Fitting a helical minibinder to a gammaproteobacterial outer membrane protein

The site on this outer membrane protein from Gammaproteobacteria posed a mixed chemical problem. Its helices displayed isoleucine, valine and alanine among charged and polar residues, and covering such hydrophobic groups risks stripping water from their polar neighbours.

The target sequence was: MAKTQSVADLSWSVGIRRNEEINQSALVAGFSMPLFSGKRAQGRIESALAAKNEVIFREESTLLSLHTQLYKAYTGREQSIAAVNQLKSEIIPNLRLSLEQTQTAYRRGLYSYLDLLSARRELLQAKQALIDSATAAVRYGIEVEQLTAVPLTAEASL

The starting 73-residue binder was: DDDDDDDDEIEEMREELQGALLALWEAIEEYFELLGSADREERRRAAREVLEKYEEYQRLSRELMEALDEDDD

Computed backbone of the complex, before any changes:
Amino acid sequence: MAKTQSVADLSWSVGIRRNEEINQSALVAGFSMPLFSGKRAQGRIESALAAKNEVIFREESTLLSLHTQLYKAYTGREQSIAAVNQLKSEIIPNLRLSLEQTQTAYRRGLYSYLDLLSARRELLQAKQALIDSATAAVRYGIEVEQLTAVPLTAEASL
Amino acid sequence: DDDDDDDDEIEEMREELQGALLALWEAIEEYFELLGSADREERRRAAREVLEKYEEYQRLSRELMEALDEDDD
């Protein structure tokens, strides 16, 4: 729905307070939707993060450190999302097909048992990579949420 | 039979790993569903559960991969 994309873009462009006021659930759900549905929202996420950094940071080396942490967490999340999408939509289905074809060839005496074990291992490793990437996206999302919850009263010095 | 014992052990490990995978994936889905929630503590709790189940899944995955390597010998 077009409204959902517009709301997600607006929320991230205006920073932390907007994030909380717009209901964090809707904004974070917008991030989750791009993770599993496509790449189109990736540019909006990057724009929102940059705008939030401008609002959050007042000055000082402490704010620069927070900006760096937020950028690393955001970038890590984006890379994890890309990996999940590629593994789910392309790599794992291809490895499943390869395993099925290898099983058939093995039963016909055309392939060795080592060929079968290799195909099984590749599929298992790809499933592990999918889970690793999805969990990393969760971990980075937690970090982004923690960093974006810093009060704007940071001018009072932490 | 040593071969039968090894096959049974590997099959048991596969079943355990599959159960851990399902539990982990359910926790991940719950976390992402709770991203629509305003309750920050609920989201943090769900995220912690994801990380805990991820560690269990990783342990079982390593054990299975090691057993498959030993089976090649």
């Amino acid at each position: 729905m077009a409204k959902t994309q517009s709301v997600a873009d607006l929320s991230w462009s205006v920073g932390i307070r907007r994030n909380e006021e717009i209901n964090q659930s809707a904004l974070v759900a917008g991030f989750s939707m791009p993770l599993f549905s496509g790449k189109r929202a990736q540019g909006r996420i990057e724009s929102a993060l940059a705008a939030k950094n401008e609002v959050i940071f007042r000055e000082e080396s402490t704010l620069l450190s927070l900006h760096t942490q937020l950028y690393k967490a955001y970038t890590g999340r984006e890379q994890s999302i890309a990996a999940v999408n590629q593994l789910k939509s392309e790599i794992i289905p291809n490895l499943r097909l390869s395993l099925e074809q290898t099983q058939t060839a093995y039963r016909r005496g055309l392939y060795s048992y080592l060929d079968l074990l290799s195909a099984r291992r590749e599929l298992l490793q790809a499933k592990q990579a999918l889970i690793d990437s999805a969990t990393a996206a969760v971990r980075y999302g937690i970090e982004v949420e923690q960093l974006t919850a810093v009060p704007l009263t940071a001018e009072a010095s932490l | 039979d040593d071969d039968d014992d090894d096959d049974d052990e590997i099959e048991e490990m596969r079943e355990e790993l599959q159960g851990a995978l399902l539990a982990l994936w359910e926790a991940i889905e719950e976390y992402f569903e709770l991203l629509g929630s305003a309750d920050r503590e609920e989201r943090r709790r769900a995220a912690r559960e994801v990380l805990e189940k991820y560690e269990e899944y990783q342990r079982l995955s390593r054990e299975l991969m090691e057993a498959l390597d030993e089976d090649d010998d």

All structures and binding outcomes here were computed, and none was checked by experiment. A script chose the edits, applying each set to the best design so far, called the baseline. Edited residues always belonged to the binder.

The first design made the edit E29->D in helix 1, where the glutamate had no steady contact with the target. Predicted affinity was about the same, and the baseline stayed. The aspartate found no partner either, so shortening this acid probably mattered little.

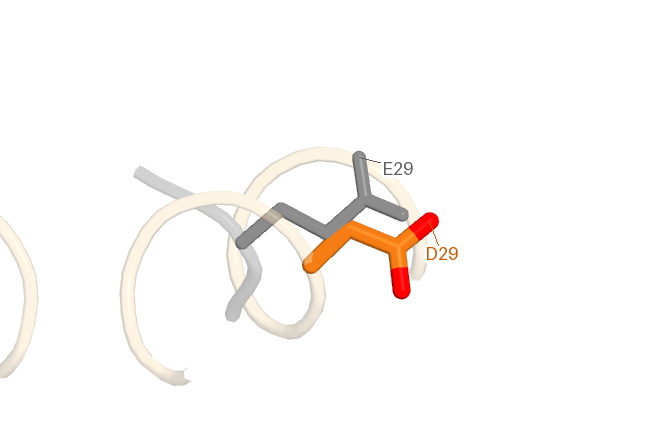
E29->D, with the old side chain gray and the new one orange; target residues, blue in close-ups, were too distant to draw here. Throughout, dashed lines are the polar contacts of just the one model drawn; the description keeps to bonds found in a majority of the models.

Design 2 combined L51->Q and Y54->H in helix 2. The leucine had rested against target R139 and I142, and the tyrosine against target I131 and T135. Predicted affinity was lower, and both edits were dropped. The binder could not be placed reliably. Making two packing residues more polar plausibly weakened the hydrophobic interface, although their effects could not be separated.

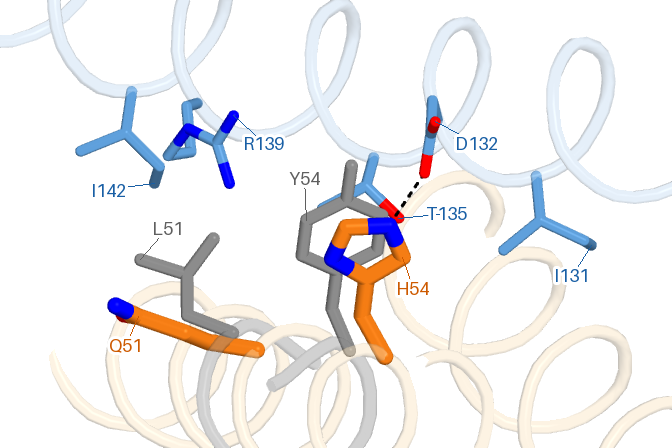
L51->Q and Y54->H with target I131, D132, T135, R139 and I142.

In design 3, Y57->F altered a ring lying against target I131, while D69->S replaced a residue without a steady partner. With predicted affinity essentially unchanged, neither was kept. F57 only grazed target Q128, and S69 stayed unengaged. The tyrosine hydroxyl apparently contributed little in this baseline.

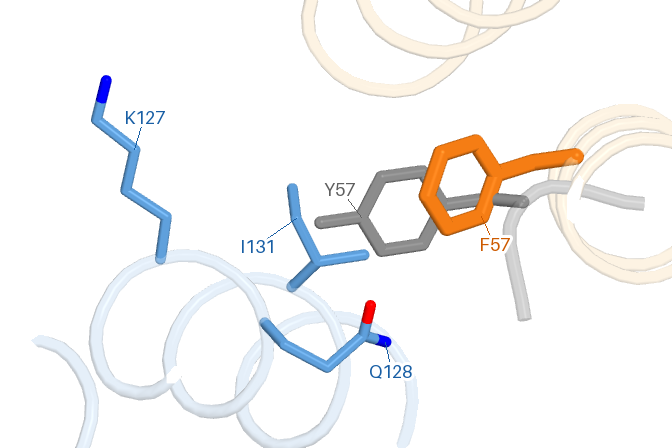
Y57->F with target K127, Q128 and I131.

Design 4 introduced R44->M and E55->D at helix 2 positions that had no consistent target contact. Predicted affinity was higher, and this became the baseline. M44 settled against target I142, D55 remained free, and the binder shifted on the target. Methionine's flexible, nonpolar chain suits an isoleucine surface and may have extended the packing, but neither edit was tested alone.

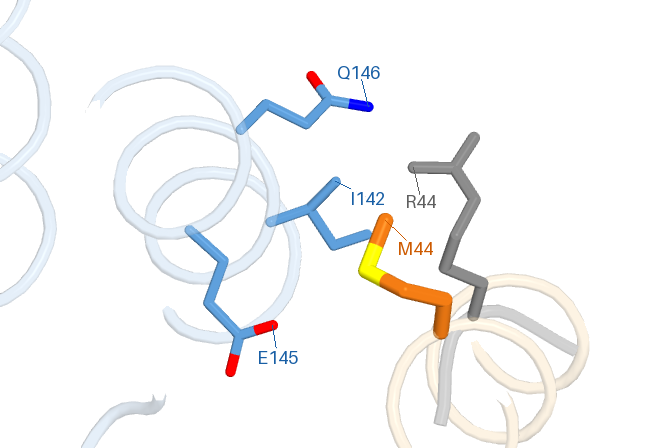
R44->M with target I142, E145 and Q146.

Design 5 carried only Y54->S. In the new baseline, this tyrosine covered target I131 and T135 and hydrogen-bonded to target D132. The result was lower predicted affinity, so tyrosine stayed. Serine merely brushed target T135 and R139, and a new contact between binder F32 and target A137 did not compensate. Serine was probably too small to reproduce the ring's packing or carry a hydroxyl as far.

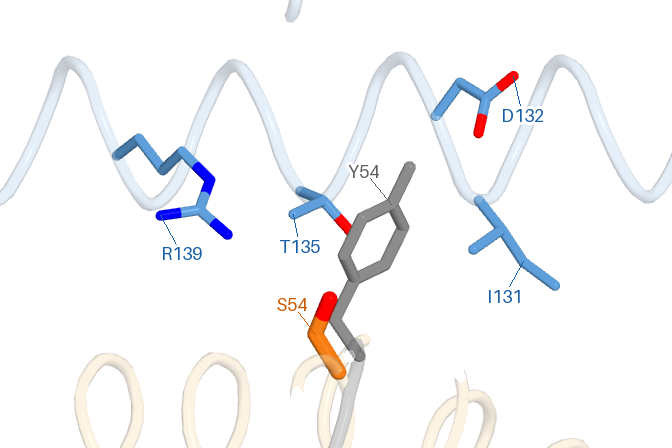
Y54->S with target I131, D132, T135 and R139.

Design 6 paired R40->Y with R43->F. Binder R40 had lightly touched target E145 and Q146, while R43 formed a salt bridge with target E145 and leaned on target P151. Predicted affinity came out far lower, and the pair was discarded. No dependable binding pose emerged. Aromatic rings cannot supply a positive charge to a glutamate, a likely reason for the loss.

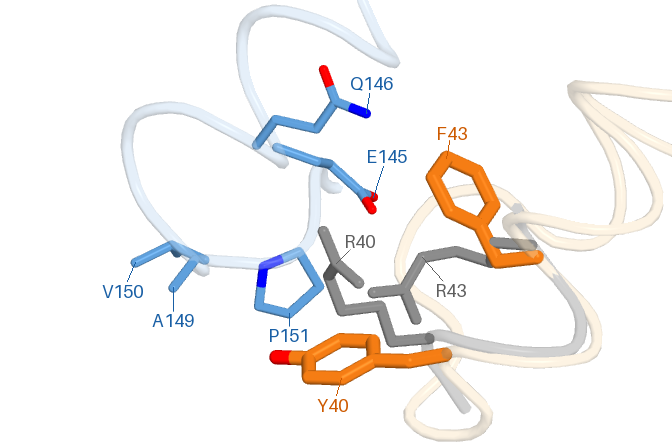
R40->Y and R43->F laid onto the baseline pose, with target E145, Q146 and P151.

Design 7 tried R40->K, at that same lightly touching position, with Q58->K, where glutamine had skimmed target Q128 and D132. Predicted affinity held roughly level, leaving the baseline in place. K40 grazed target E145 and A149, and K58 made a salt bridge with target D132. The new ion pair may have repaid little more than the cost of shedding its water.

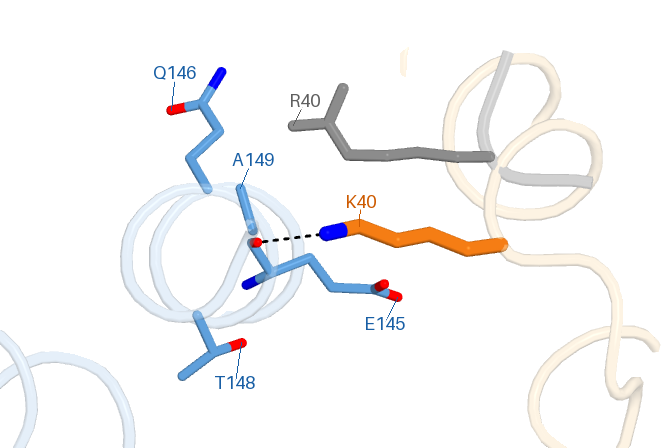
R40->K with target E145, Q146, T148 and A149.

Y31->I and Q58->N made up design 8. The tyrosine had packed against target V138, whereas the glutamine had only its glancing contacts with target Q128 and D132. This design had far lower predicted affinity and was set aside. Its position on the target was uncertain. The shorter, branched isoleucine may have failed to cover the valine, though the asparagine could also have contributed.

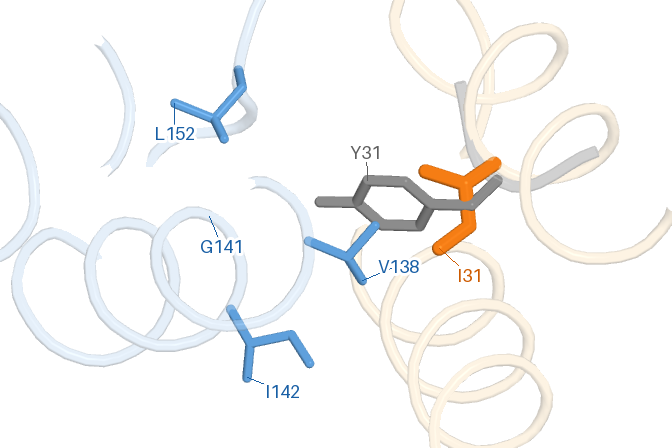
Y31->I laid onto the baseline pose, with target V138, G141, I142 and L152.

Design 9 applied R40->D and R43->F to the arginines near target E145. Predicted affinity was far lower, so both arginines remained. The model gave no trustworthy pose. The edits removed the salt-bridging side chain and added an acid near a target acid, which probably hurt. R43->F was shared with design 6, but it never appeared without an edit at binder position 40.

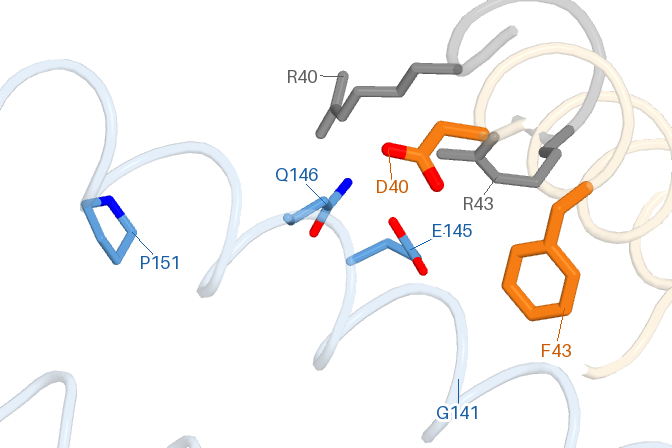
R40->D and R43->F with target G141, E145, Q146 and P151.

In design 10, L51->Y alone replaced the leucine lying against target R139 and I142. It gave far lower predicted affinity and was not kept. With no reliable pose, the cause could only be inferred: a long, rigid ring with a polar tip may not have fitted where a compact aliphatic chain did.

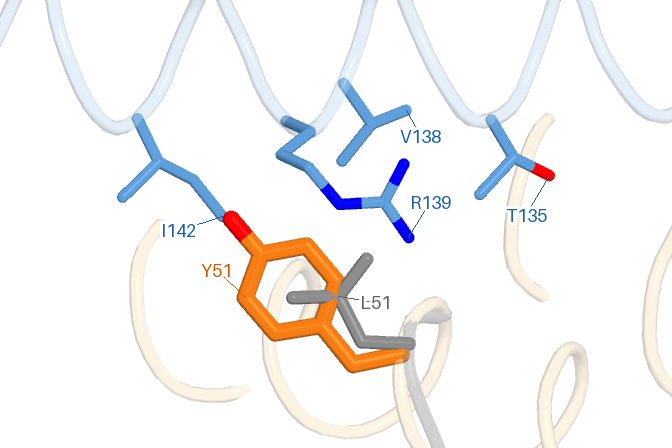
L51->Y laid onto the baseline pose, with target T135, V138, R139 and I142.

Design 11 made L21->I and L24->I in helix 1, where both leucines contacted target I131. Predicted affinity was far higher, and the pair entered the baseline. Both isoleucines still met target I131. Elsewhere, binder W25 gained packing against target K88, binder Y57 against target Q128, and binder S61 hydrogen-bonded to that glutamine. Branching closer to the backbone may have seated the helices more snugly, though the credit belonged to the pair.

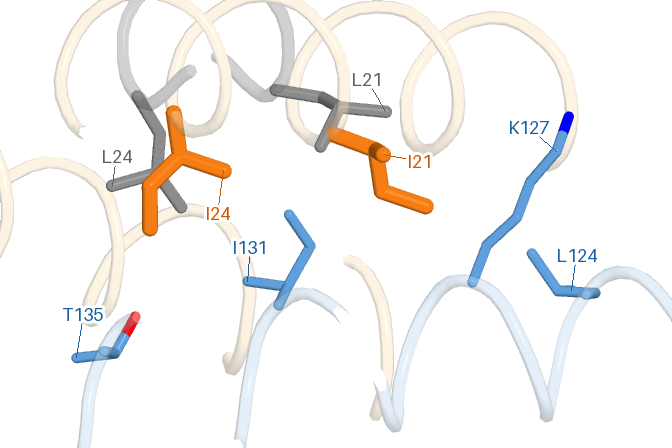
L21->I and L24->I with target L124, K127, I131 and T135.

Design 12 joined G36->V, at a loop position without steady target contact, to Y57->R. That tyrosine now lay against target Q128 and I131 and hydrogen-bonded to target D132. Far lower predicted affinity ruled the design out. V36 gained no partner, R57 retained only the packing against target Q128, and binder S61 lost its hydrogen bond. Removing the ring was a plausible cause, but valine might also have strained the loop.

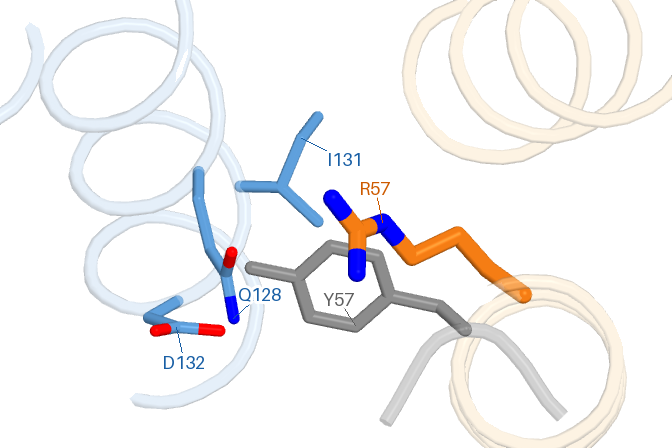
Y57->R with target Q128, I131 and D132.

Design 13 used L51->K and Y57->E, replacing the leucine on target R139 and I142 and the tyrosine on target Q128, I131 and D132. Predicted affinity ended up far lower, and neither edit was carried forward. K51 had no steady contact, while E57 hydrogen-bonded to target Q128. The pose shifted: binder Y31 reached target I142, binder F32 reached target V138, and binder W25 left target I131. Charged groups probably made poor covers for the isoleucines.

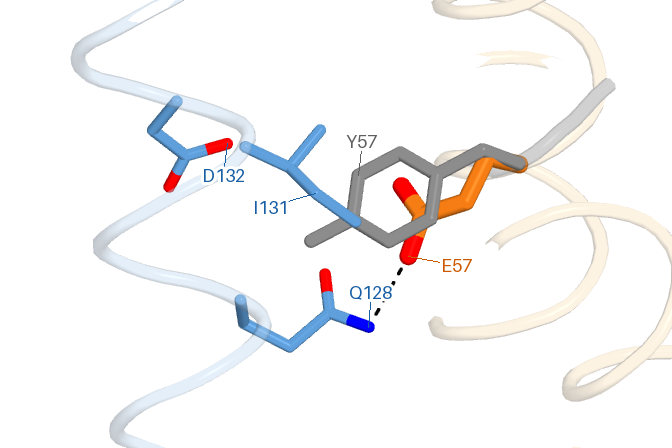
Y57->E in design 13, with target Q128, I131 and D132.

Design 14 tested Y57->E alone, removing the same ring from target Q128, I131 and D132. Predicted affinity was again far lower, and the baseline stood. The glutamate hydrogen-bonded to target Q128, binder W25 lost target K88 and gained A134, and binder F32 met target V138. This edit was thus sufficient for a large loss. Since phenylalanine had been tolerated in an earlier baseline, the missing ring seemed the likeliest cause, perhaps compounded by repulsion from target D132.

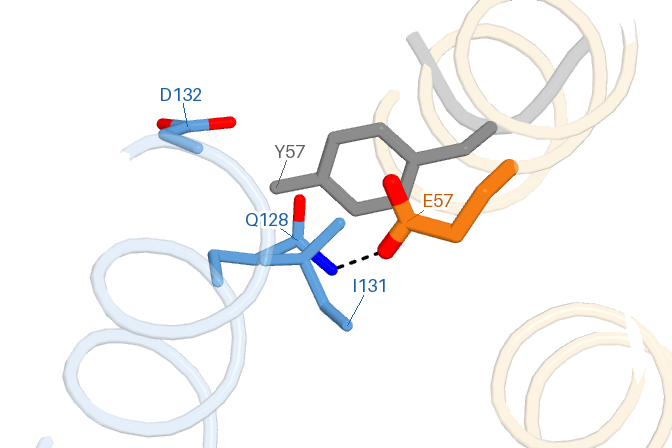
Y57->E in design 14, with target Q128, I131 and D132.

Design 15 combined I21->V and I28->K, whose isoleucines had touched target I131 and A134, respectively. The pair produced far lower predicted affinity and was rejected. No convincing pose was found. Lysine may have brought a charge against a nonpolar patch, while valine offered less packing surface, but their shares remained unknown.

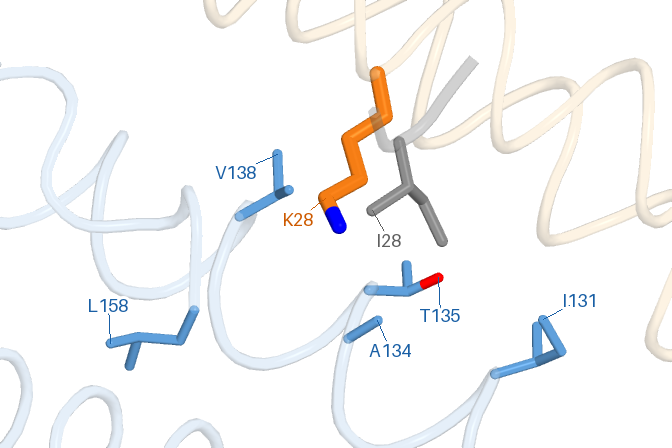
I28->K with target I131, A134, T135, V138 and L158.

In design 16, L35->R changed a loop leucine that just brushed target R77. Predicted affinity hardly moved, and leucine was retained. The arginine had no lasting contact, suggesting that the original touch counted for little.

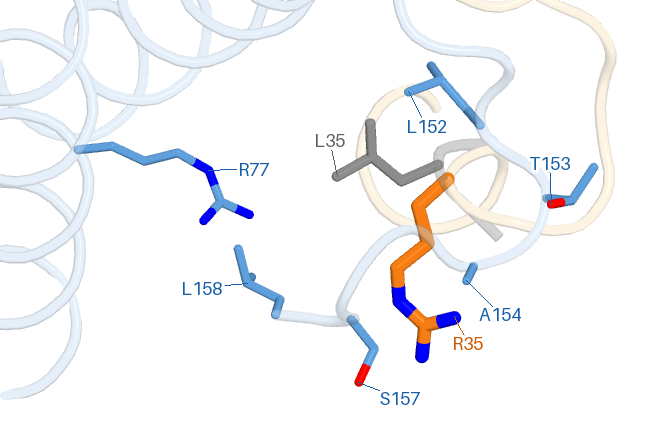
L35->R with target R77, L152, T153, A154, S157 and L158.

Design 17 made A23->I in helix 1, where alanine had no steady target contact. Predicted affinity was higher, and the edit was kept. Isoleucine had no steady partner either, so the contacts did not explain the gain.

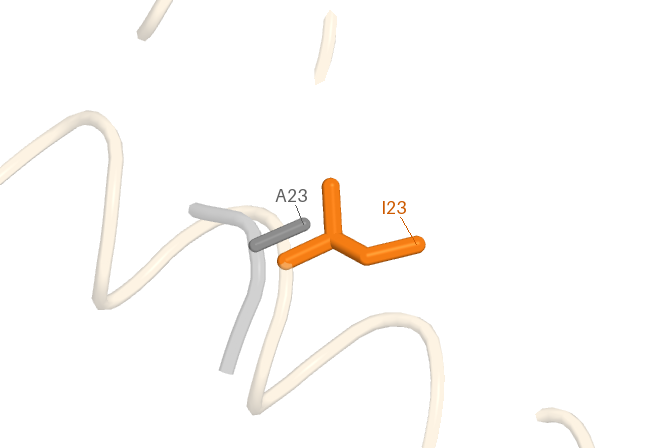
A23->I, with no target residue near enough to draw.

Design 17 was the best overall, with far higher predicted affinity than the start. It carried L21->I, A23->I, L24->I, R44->M and E55->D.

Its sequence was: DDDDDDDDEIEEMREELQGAILIIWEAIEEYFELLGSADREERMRAAREVLEKYDEYQRLSRELMEALDEDDD

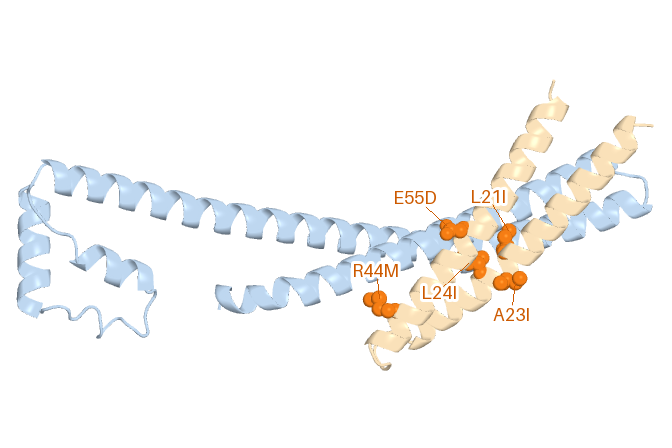
The final complex, with the target pale blue, the binder pale orange and side chains that differed from the start as orange spheres.

The predictions favored nonpolar cover along target I131, A134, V138 and I142. Binder I21 and I24 met target I131, binder I28 met target A134, binder Y31 and V50 met target V138, and binder M44 and A47 met target I142. Binder W25 spread across target K88, L130 and I131, while binder position 51, beside target R139, did best with leucine. At the polar margins, the favored design used Y54 and Y57 to combine ring packing with hydrogen bonds to target D132, S61 to hydrogen-bond with target Q128, and a positive R43 to pair with target E145.

The predictions argued most directly against a small side chain at binder position 54, tyrosine at 51 and an acid at 57. Combined edits also cautioned against charge at binder positions 28 and 51, losing the ring at 31 or 57, and removing the positive charges at 40 and 43 together. The design that added a salt bridge brought no predicted gain, whereas the largest step up came from reshaping hydrophobic side chains already at the interface.